Engineer: The target is the Tn5252 relaxase from Streptococcus, possibly just one domain of it: MVVTKHFATHGKKYRRSLIKYILNPDKTDNLKLVSDFGMSNYLDFPSYEEMVEMYNINFTNNDKLYESRNDRQEKHQQTIHAHHLIQSFSPEDNLTPEEINHIGYETIMELTGGRFRFIVATHTDKNHTHNHILINAIDRN

The starting nanobody, numbered sequentially rather than by an antibody scheme, is: QVQLQESGGGLVQPGGSLRLSCAASGTILSDNIMGWYRQAPGKERELVASIIDGDGTNYAESVEGRFTISRDNVKNTLYLQMNSLKPEDTAMYYCRDRDTDSWGQGTQVTVSS

Here is the predicted structure of the unmutated complex.
């Protein structure tokens, strides 16, 4: 049984802190339980800090492209910069953390149709193994 | 068992200030995403502010620039500094630990002339 929670993210510094939070090596089996889509990554075996910076740059570049295309629009009060989803899995499902990460990846690929960058980080430090998913988004309104 | 206990609410005039506190036990606040929520009569509970680590803060548009979320890792306590208070800030304010999905019982803030 999967329970999904969603939280909107309204700040670039908050988004960076969230990337750092979900990648925590102590919770992701030293970054082995992290998958992503749509990222420009040229690093072999990046460190925790390098992965955080790489993801943050990818999300920041997407923001800049959007802002450039919409420079004539009125300033909107609050921009959503990312969506944070939490998928919690029952221990009774008998899934490995690797299988749980893959389920998260496939779910978001299907949901987004490959149109958005995302990260899937699986945390194993609680009784319920769960995915933290961060999807880059730009408020179109 | 996680326990969150809010304090610091009260009656204040428009333009005044209050500082809310949320003392935590059974969890370490510095490791978790923490937030303040509020609920006015007849309305749904809404996010006011959240904090992840020292610099990662997120605010509702209606309070940005007036409210500041912070925490003291030594005291294991979350704070909300509320300045330039308005009557529309009147609500029950709740502390939340997002990692454990735990809530405090709330503290009332009333802004009235």
């Amino acid at each position: 049984m999967v329970v999904t929670k969603h939280f909107a993210t309204h700040g670039k510094k908050y988004r960076r802190s969230l990337i750092k939070y979900i990648l925590n090596p102590d919770k992701t089996d030293n970054l082995k339980l992290v998958s992503d889509f749509g990222m420009s990554n040229y690093l072999d075996f990046p460190s925790y800090e390098e992965m955080v910076e790489m993801y943050n740059i990818n999300f920041t570049n997407n923001d800049k492209l959007y802002e450039s295309r919409n420079d004539r629009q009125e300033k909107h009060q609050q921009t959503i910069h990312a969506h944070h989803l939490i998928q919690s899995f029952s221990p009774e499902d008998n899934l490995t953390p690797e299988e749980i990460n893959h389920i998260g990846y496939e779910t978001i690929m299907e949901l987004t149709g490959g149109r958005f960058r995302f990260i899937v980080a699986t945390h194993t430090d609680k009784n319920h193994t769960h995915n933290h998913i961060l999807i880059n988004a730009i408020d179109r309104n | 068992q996680v326990q969150l206990q809010e304090s610091g609410g009260g009656l204040v005039q428009p333009g005044g200030s209050l500082r809310l506190s949320c003392a935590a036990s059974g969890t370490i606040l510095s490791d978790n995403i923490m937030g303040w929520y509020r609920q006015a009569p007849g309305k749904e509970r809404e996010l006011v502010a959240s904090i992840i680590d020292g610099d990662g803060t997120n605010y509702a548009e209606s309070v940005e620039g007036r409210f500041t979320i912070s925490r003291d890792n030594v005291k294991n306590t979350l704070y909300l500094q509320m300045n330039s208070l308005k009557p529309e800030d009147t609500a029950m304010y709740y502390c939340r630990d997002r990692d454990t999905d735990s809530w405090g019982q709330g503290t009332q803030v009333t802004v009235s002339s």

Analyst: All structures and binding effects here are computed predictions, not laboratory measurements.

Engineer: The first round is N58Q, in the binder's CDR2, where Asn58 rests against target Tyr14. What would you expect it to do to binding?

Analyst: Probably strengthen it, so it joins the baseline. Gln58 keeps Tyr14 and hydrogen-bonds to the backbone of target His10, presumably thanks to its extra reach.

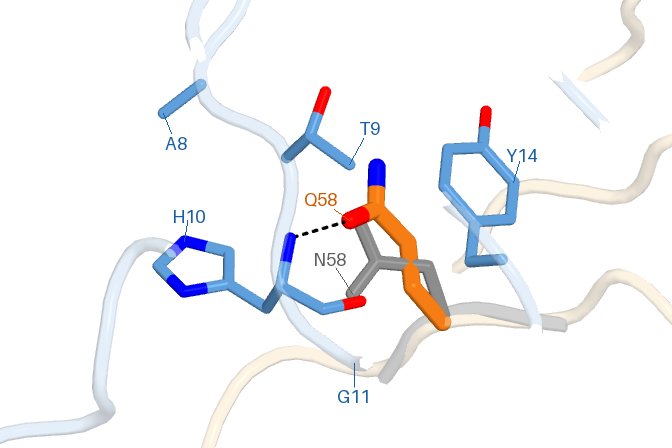
N58Q near target His10 and Tyr14, with the old side chain gray, the new one orange and target residues blue. In every panel, a dashed line is a polar contact in that particular model; a bond that most other predictions lack is treated as absent in the text.

Engineer: Binder Asp55, also in CDR2, grazes target Lys13 and Ser17. Does binding survive D55Y intact?

Analyst: No, it is predicted to weaken, so Asp55 stays. The tyrosine only brushes Ser17. Losing a negative charge near Lys13 may be the cost.

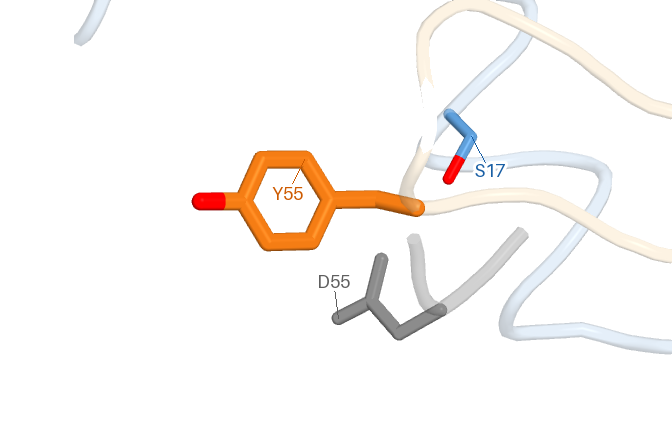
D55Y beside target Ser17.

Engineer: In CDR3, binder Asp99 hydrogen-bonds to target Tyr21. Is D99E likely to make the binder stickier?

Analyst: Yes, the prediction is stickier, and the mutation is kept. Glu99 retains Tyr21 and adds hydrogen bonds to target His130 and His132. The longer side chain seems to bring both within range.

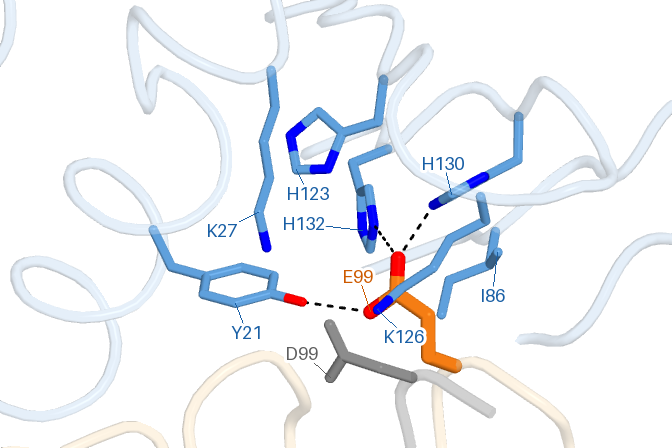
D99E with target Tyr21, His130 and His132.

Engineer: This round combines D55R, G56W, R98T and D101Y. Binder Asp55 touches target Lys13, Gly56 skims target Tyr14 and Ser17, Arg98 lies against target Phe7, and Asp101 forms a salt bridge with target Lys5. Would the complex be more or less stable?

Analyst: Far less stable in the model, so none is kept. Arg55 has no lasting partner, Trp56 meets Lys13, and Thr98 loses Phe7. Tyr101 trades the salt bridge for contacts with target Ser88 and His130. Removing acids near lysines plausibly hurts, but no single mutation can be blamed.

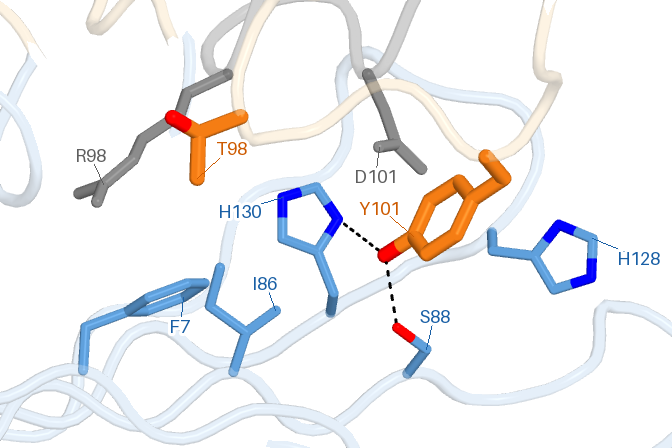
D101Y and R98T near target Phe7, Ser88 and His130, with the old binder laid onto the new pose.

Engineer: Take G56P alone, at that binder glycine skimming target Tyr14 and Ser17. Is its effect on affinity enhancing, neutral or detrimental?

Analyst: Detrimental, as predicted, so Gly56 remains. Proline makes no consistent target contact. CDR2 may need a backbone shape that glycine adopts more easily.

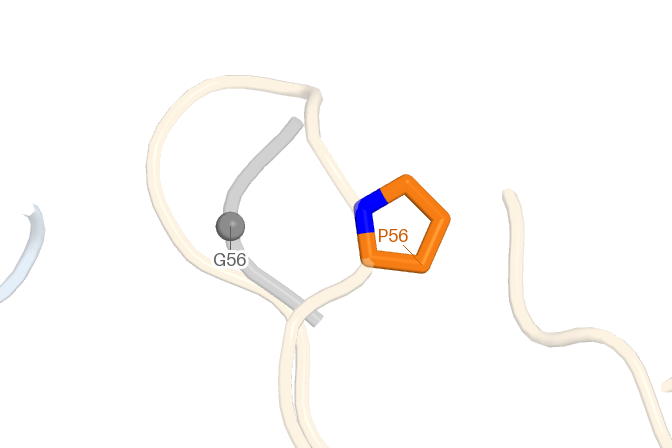
G56P, with the old binder laid onto the new pose and no target residue close enough to draw.

Engineer: Now I33L in CDR1, with S50L, D53Y and R98S. Binder Ile33 leans on target Tyr21, Ser50 hydrogen-bonds to target Tyr14, Asp53 grazes target Ser17, and Arg98 contacts target Phe7. Does the set weaken binding?

Analyst: Yes, it is expected to, and the baseline holds. Leu33 leaves Tyr21 for Phe7, which Leu50 and Ser98 also touch, while Tyr53 meets Tyr21. Leu50 lies against Tyr14 but cannot hydrogen-bond to it. That loss may matter, though the effects can't be separated.

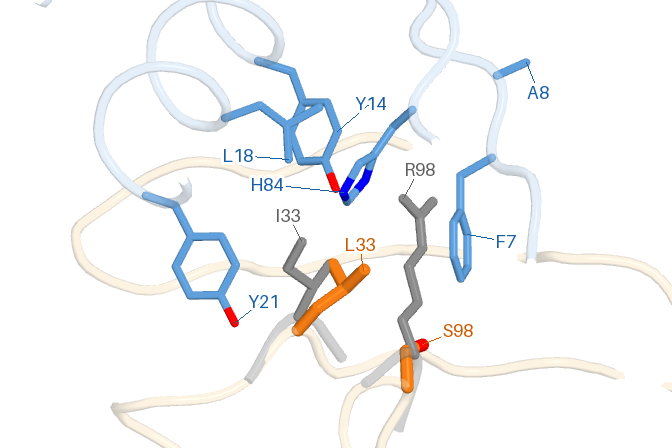
I33L and R98S among target Phe7, Tyr14 and Tyr21.

Engineer: Binder Asp101 sits against target Lys5 in a salt bridge. What do you expect from D101E?

Analyst: Probably stronger binding, and it enters the baseline. Glu101 keeps the bridge, and the backbone of binder Arg98 gains a hydrogen bond to Lys5. The longer acid may let CDR3 settle better along that target strand.

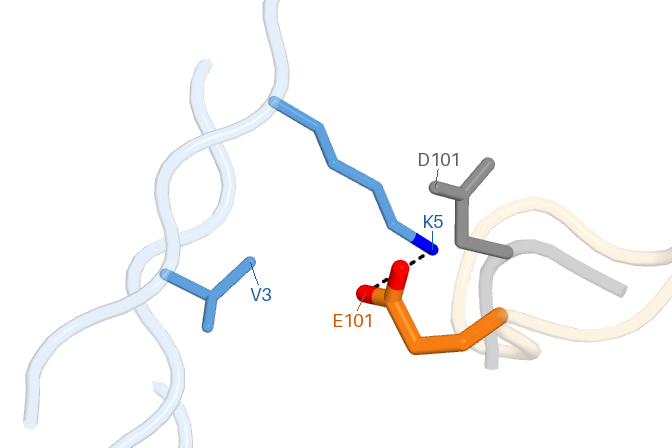
D101E with target Val3 and Lys5.

Engineer: Binder Ile52, in CDR2, nestles against the target's helical residues Tyr14, Ser17, Leu18 and Tyr21. Does binding come through I52V intact?

Analyst: Yes, predicted binding is about the same, and the baseline keeps Ile52. Valine loses Leu18 but holds the others, so a slightly smaller branched side chain apparently suffices.

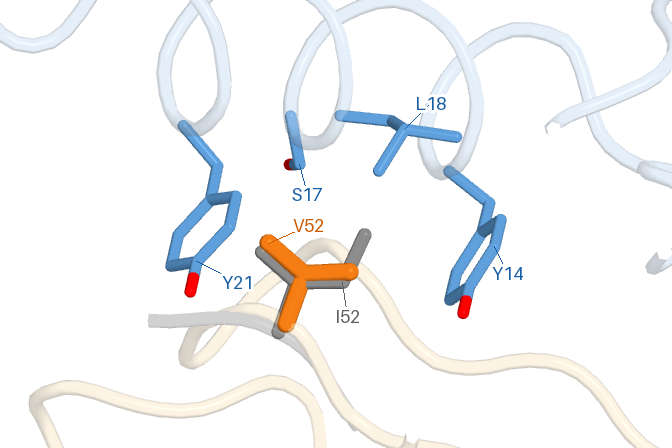
I52V against target Tyr14, Ser17, Leu18 and Tyr21.

Engineer: Binder Tyr59, in CDR2, hydrogen-bonds through its backbone to target Gln78. Is Y59E likely to make it stickier?

Analyst: No, likely unchanged, and it isn't adopted. Glu59 makes the same backbone bond, which probably explains why the side chain matters little.

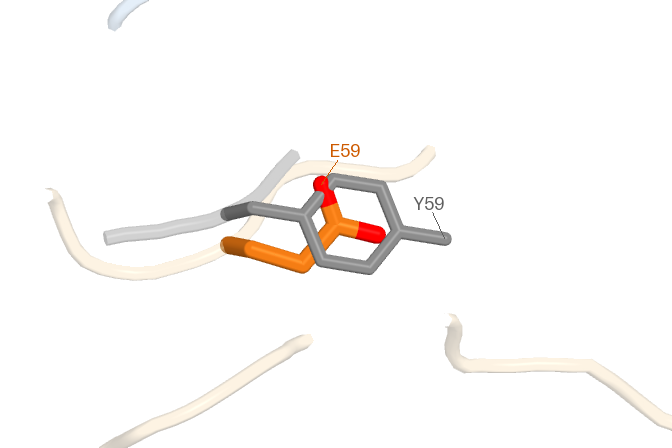
Y59E, with no target residue close enough to draw.

Engineer: Binder Ile52 still occupies that patch of target Tyr14, Ser17, Leu18 and Tyr21. With I52M, would the complex be more or less stable?

Analyst: Much less stable, by the prediction, so Ile52 stays. Methionine touches the same residues, but binder Ser50 loses its packing against Tyr14, and binder Gln58 loses a bond to the backbone of target Ala8. A long, flexible chain may unsettle its neighbours.

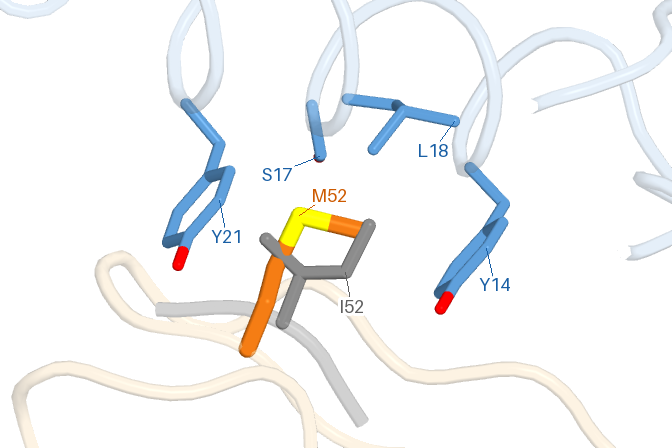
I52M against target Tyr14, Ser17, Leu18 and Tyr21.

Engineer: Binder Ile33 rests on target Tyr21. How would you classify I33M: enhancing, neutral or detrimental?

Analyst: Detrimental to modelled affinity, so it is dropped. Met33 keeps Tyr21 and reaches target His84. However, binder Ser50 and Arg98 lose hydrogen bonds to target Tyr14 and His84 respectively, and binder Glu99 loses a salt bridge with target Lys126. The added reach seems to disturb nearby polar contacts.

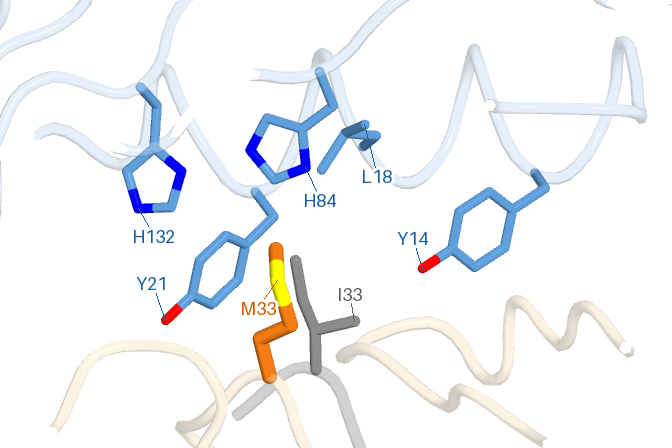
I33M near target Tyr14, Tyr21 and His84.

Engineer: Next come I52V, Y59T, R98L and T100D together. Binder Ile52 contacts the target helix, and Tyr59 bonds to target Gln78. Binder Arg98 touches target Phe7 and hydrogen-bonds to target Tyr14 and His84, while its backbone and Thr100's bond to target Lys5. Does this weaken binding?

Analyst: No, it is predicted to strengthen it, and all four join the baseline. Val52 keeps the helix contacts, and the backbone bonds persist. Leu98 retains Phe7 without arginine's side-chain bonds. Elsewhere, binder Leu47 meets Phe7, Glu61 bonds to Gln78, and Asp97 pairs with target Lys126. A more negative CDR3 may suit the nearby lysines, but no mutation can be credited alone.

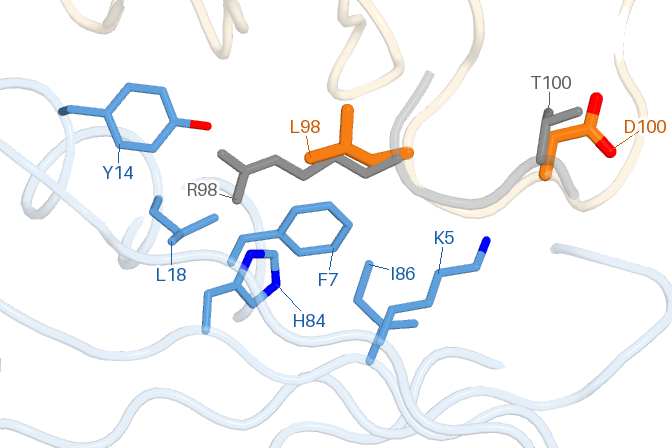
R98L and T100D near target Lys5, Phe7 and His84.

Engineer: Binder Val52 now touches target Tyr14, Ser17, Leu18 and Tyr21. What should reverting it with V52I do?

Analyst: Probably nothing to binding, so Val52 stays. Isoleucine contacts the same residues, suggesting that the previous gain comes from the other mutations.

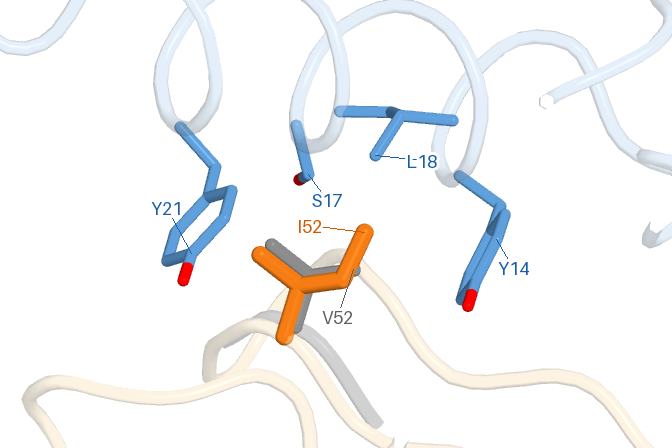
V52I against target Tyr14, Ser17, Leu18 and Tyr21.

Engineer: And with binder Val52 on that same helical patch, does binding survive V52Q intact?

Analyst: No, the model has it weakening sharply, and valine is retained. Gln52 hydrogen-bonds to the backbone of target Leu18 but loses target Tyr21, and binder Asp53 loses its bond to target Ser17. Like methionine, glutamine is long and unbranched near the backbone, so shape probably matters alongside hydrophobicity.

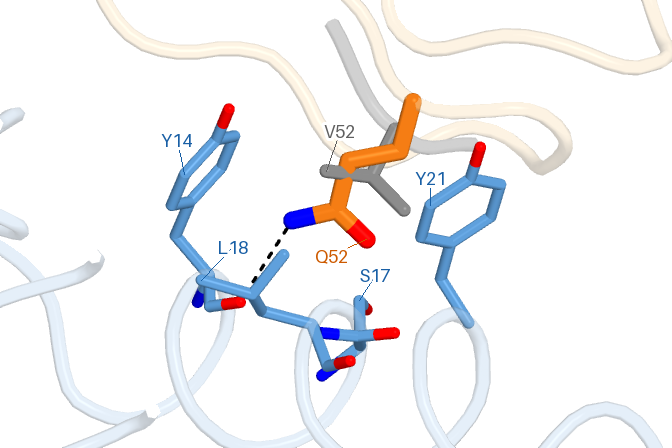
V52Q against target Tyr14, Ser17, Leu18 and Tyr21.

Engineer: Consider N32H in CDR1, with L98Y, D100T and E101D. Binder Asn32 hydrogen-bonds to target Lys126, and Leu98 touches target Phe7. The binder's Leu98 and Asp100 backbones bond to target Lys5, which also pairs with Glu101. Is the binder likely to get stickier?

Analyst: No, likely far less sticky, so the baseline stands. His32 touches Lys126 without the hydrogen bond. Tyr98 keeps Phe7 and Asp101 keeps the salt bridge, but both backbone bonds to Lys5 disappear. CDR3 may be slipping from that strand, though the blame can't be divided.

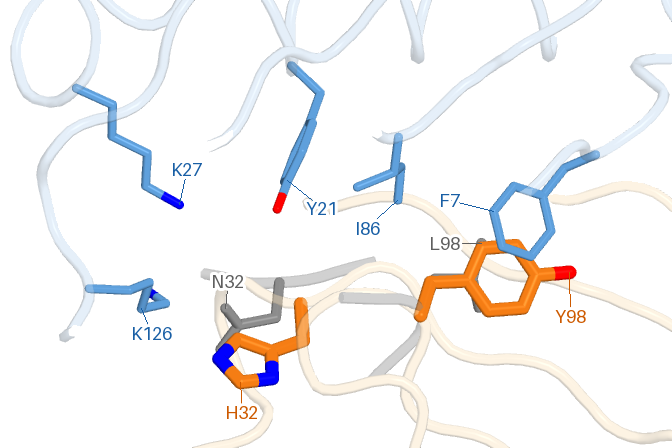
L98Y and N32H near target Phe7, Tyr21 and Lys126.

Engineer: Binder Gly56 lightly brushes target Lys13, Tyr14 and Ser17. Would G56H leave the complex more or less stable?

Analyst: Less stable, as computed, so glycine stays. His56 lies against Lys13 and hydrogen-bonds to Ser17, but binder Asp53 loses its own Ser17 bond and binder Ser50 loses its packing against Tyr14. Together with the proline result, this suggests the loop accommodates glycine best.

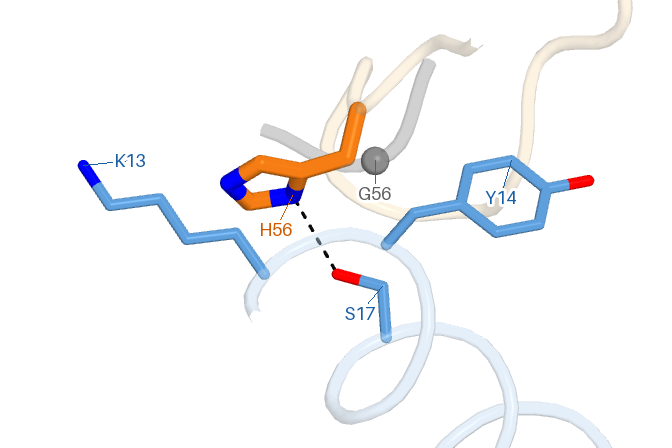
G56H beside target Lys13, Tyr14 and Ser17.

Engineer: Which design is best overall?

Analyst: The baseline carrying I52V, N58Q, Y59T, R98L, D99E, T100D and D101E. It is predicted to bind far better than the start, with a confidently modelled interface.

Its sequence is: QVQLQESGGGLVQPGGSLRLSCAASGTILSDNIMGWYRQAPGKERELVASIVDGDGTQTAESVEGRFTISRDNVKNTLYLQMNSLKPEDTAMYYCRDLEDESWGQGTQVTVSS

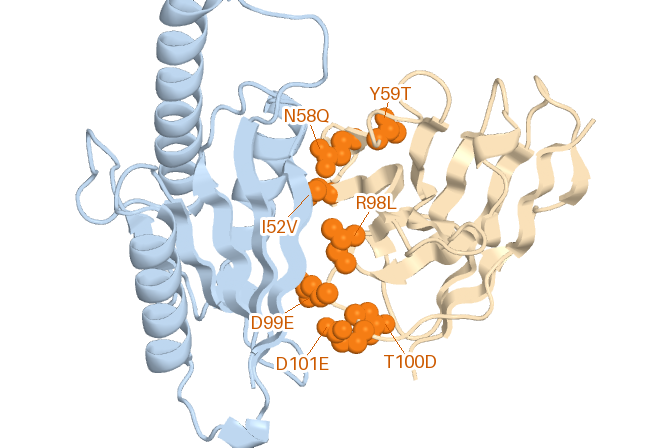
The final complex, with the target pale blue, the binder pale orange and side chains that differ from the start as orange spheres.

Engineer: So what does this target want from a binder?

Analyst: Against the target's Tyr14, Ser17, Leu18 and Tyr21, the predictions favor compact, branched hydrophobic side chains: valine or isoleucine at binder position 52, and isoleucine at 33. Binder Ser50 and Asp53 supply hydrogen bonds there, while Gln58 reaches the backbone of target Ala8 and His10.

They also favor an acidic CDR3. Binder Glu99 engages target Tyr21, His132 and Lys126, and Glu101 pairs with target Lys5, with glutamate beating aspartate at both positions. Binder Leu98 and Asp100 hold Lys5 through their backbones, and Leu98 covers target Phe7, although their individual value is unresolved. Binder position 59 bonds through its backbone and looks tolerant.

The predictions argue against methionine at binder positions 33 or 52, glutamine at 52, tyrosine at 55, and replacing Gly56. A new contact offers little when it displaces those its neighbours already make.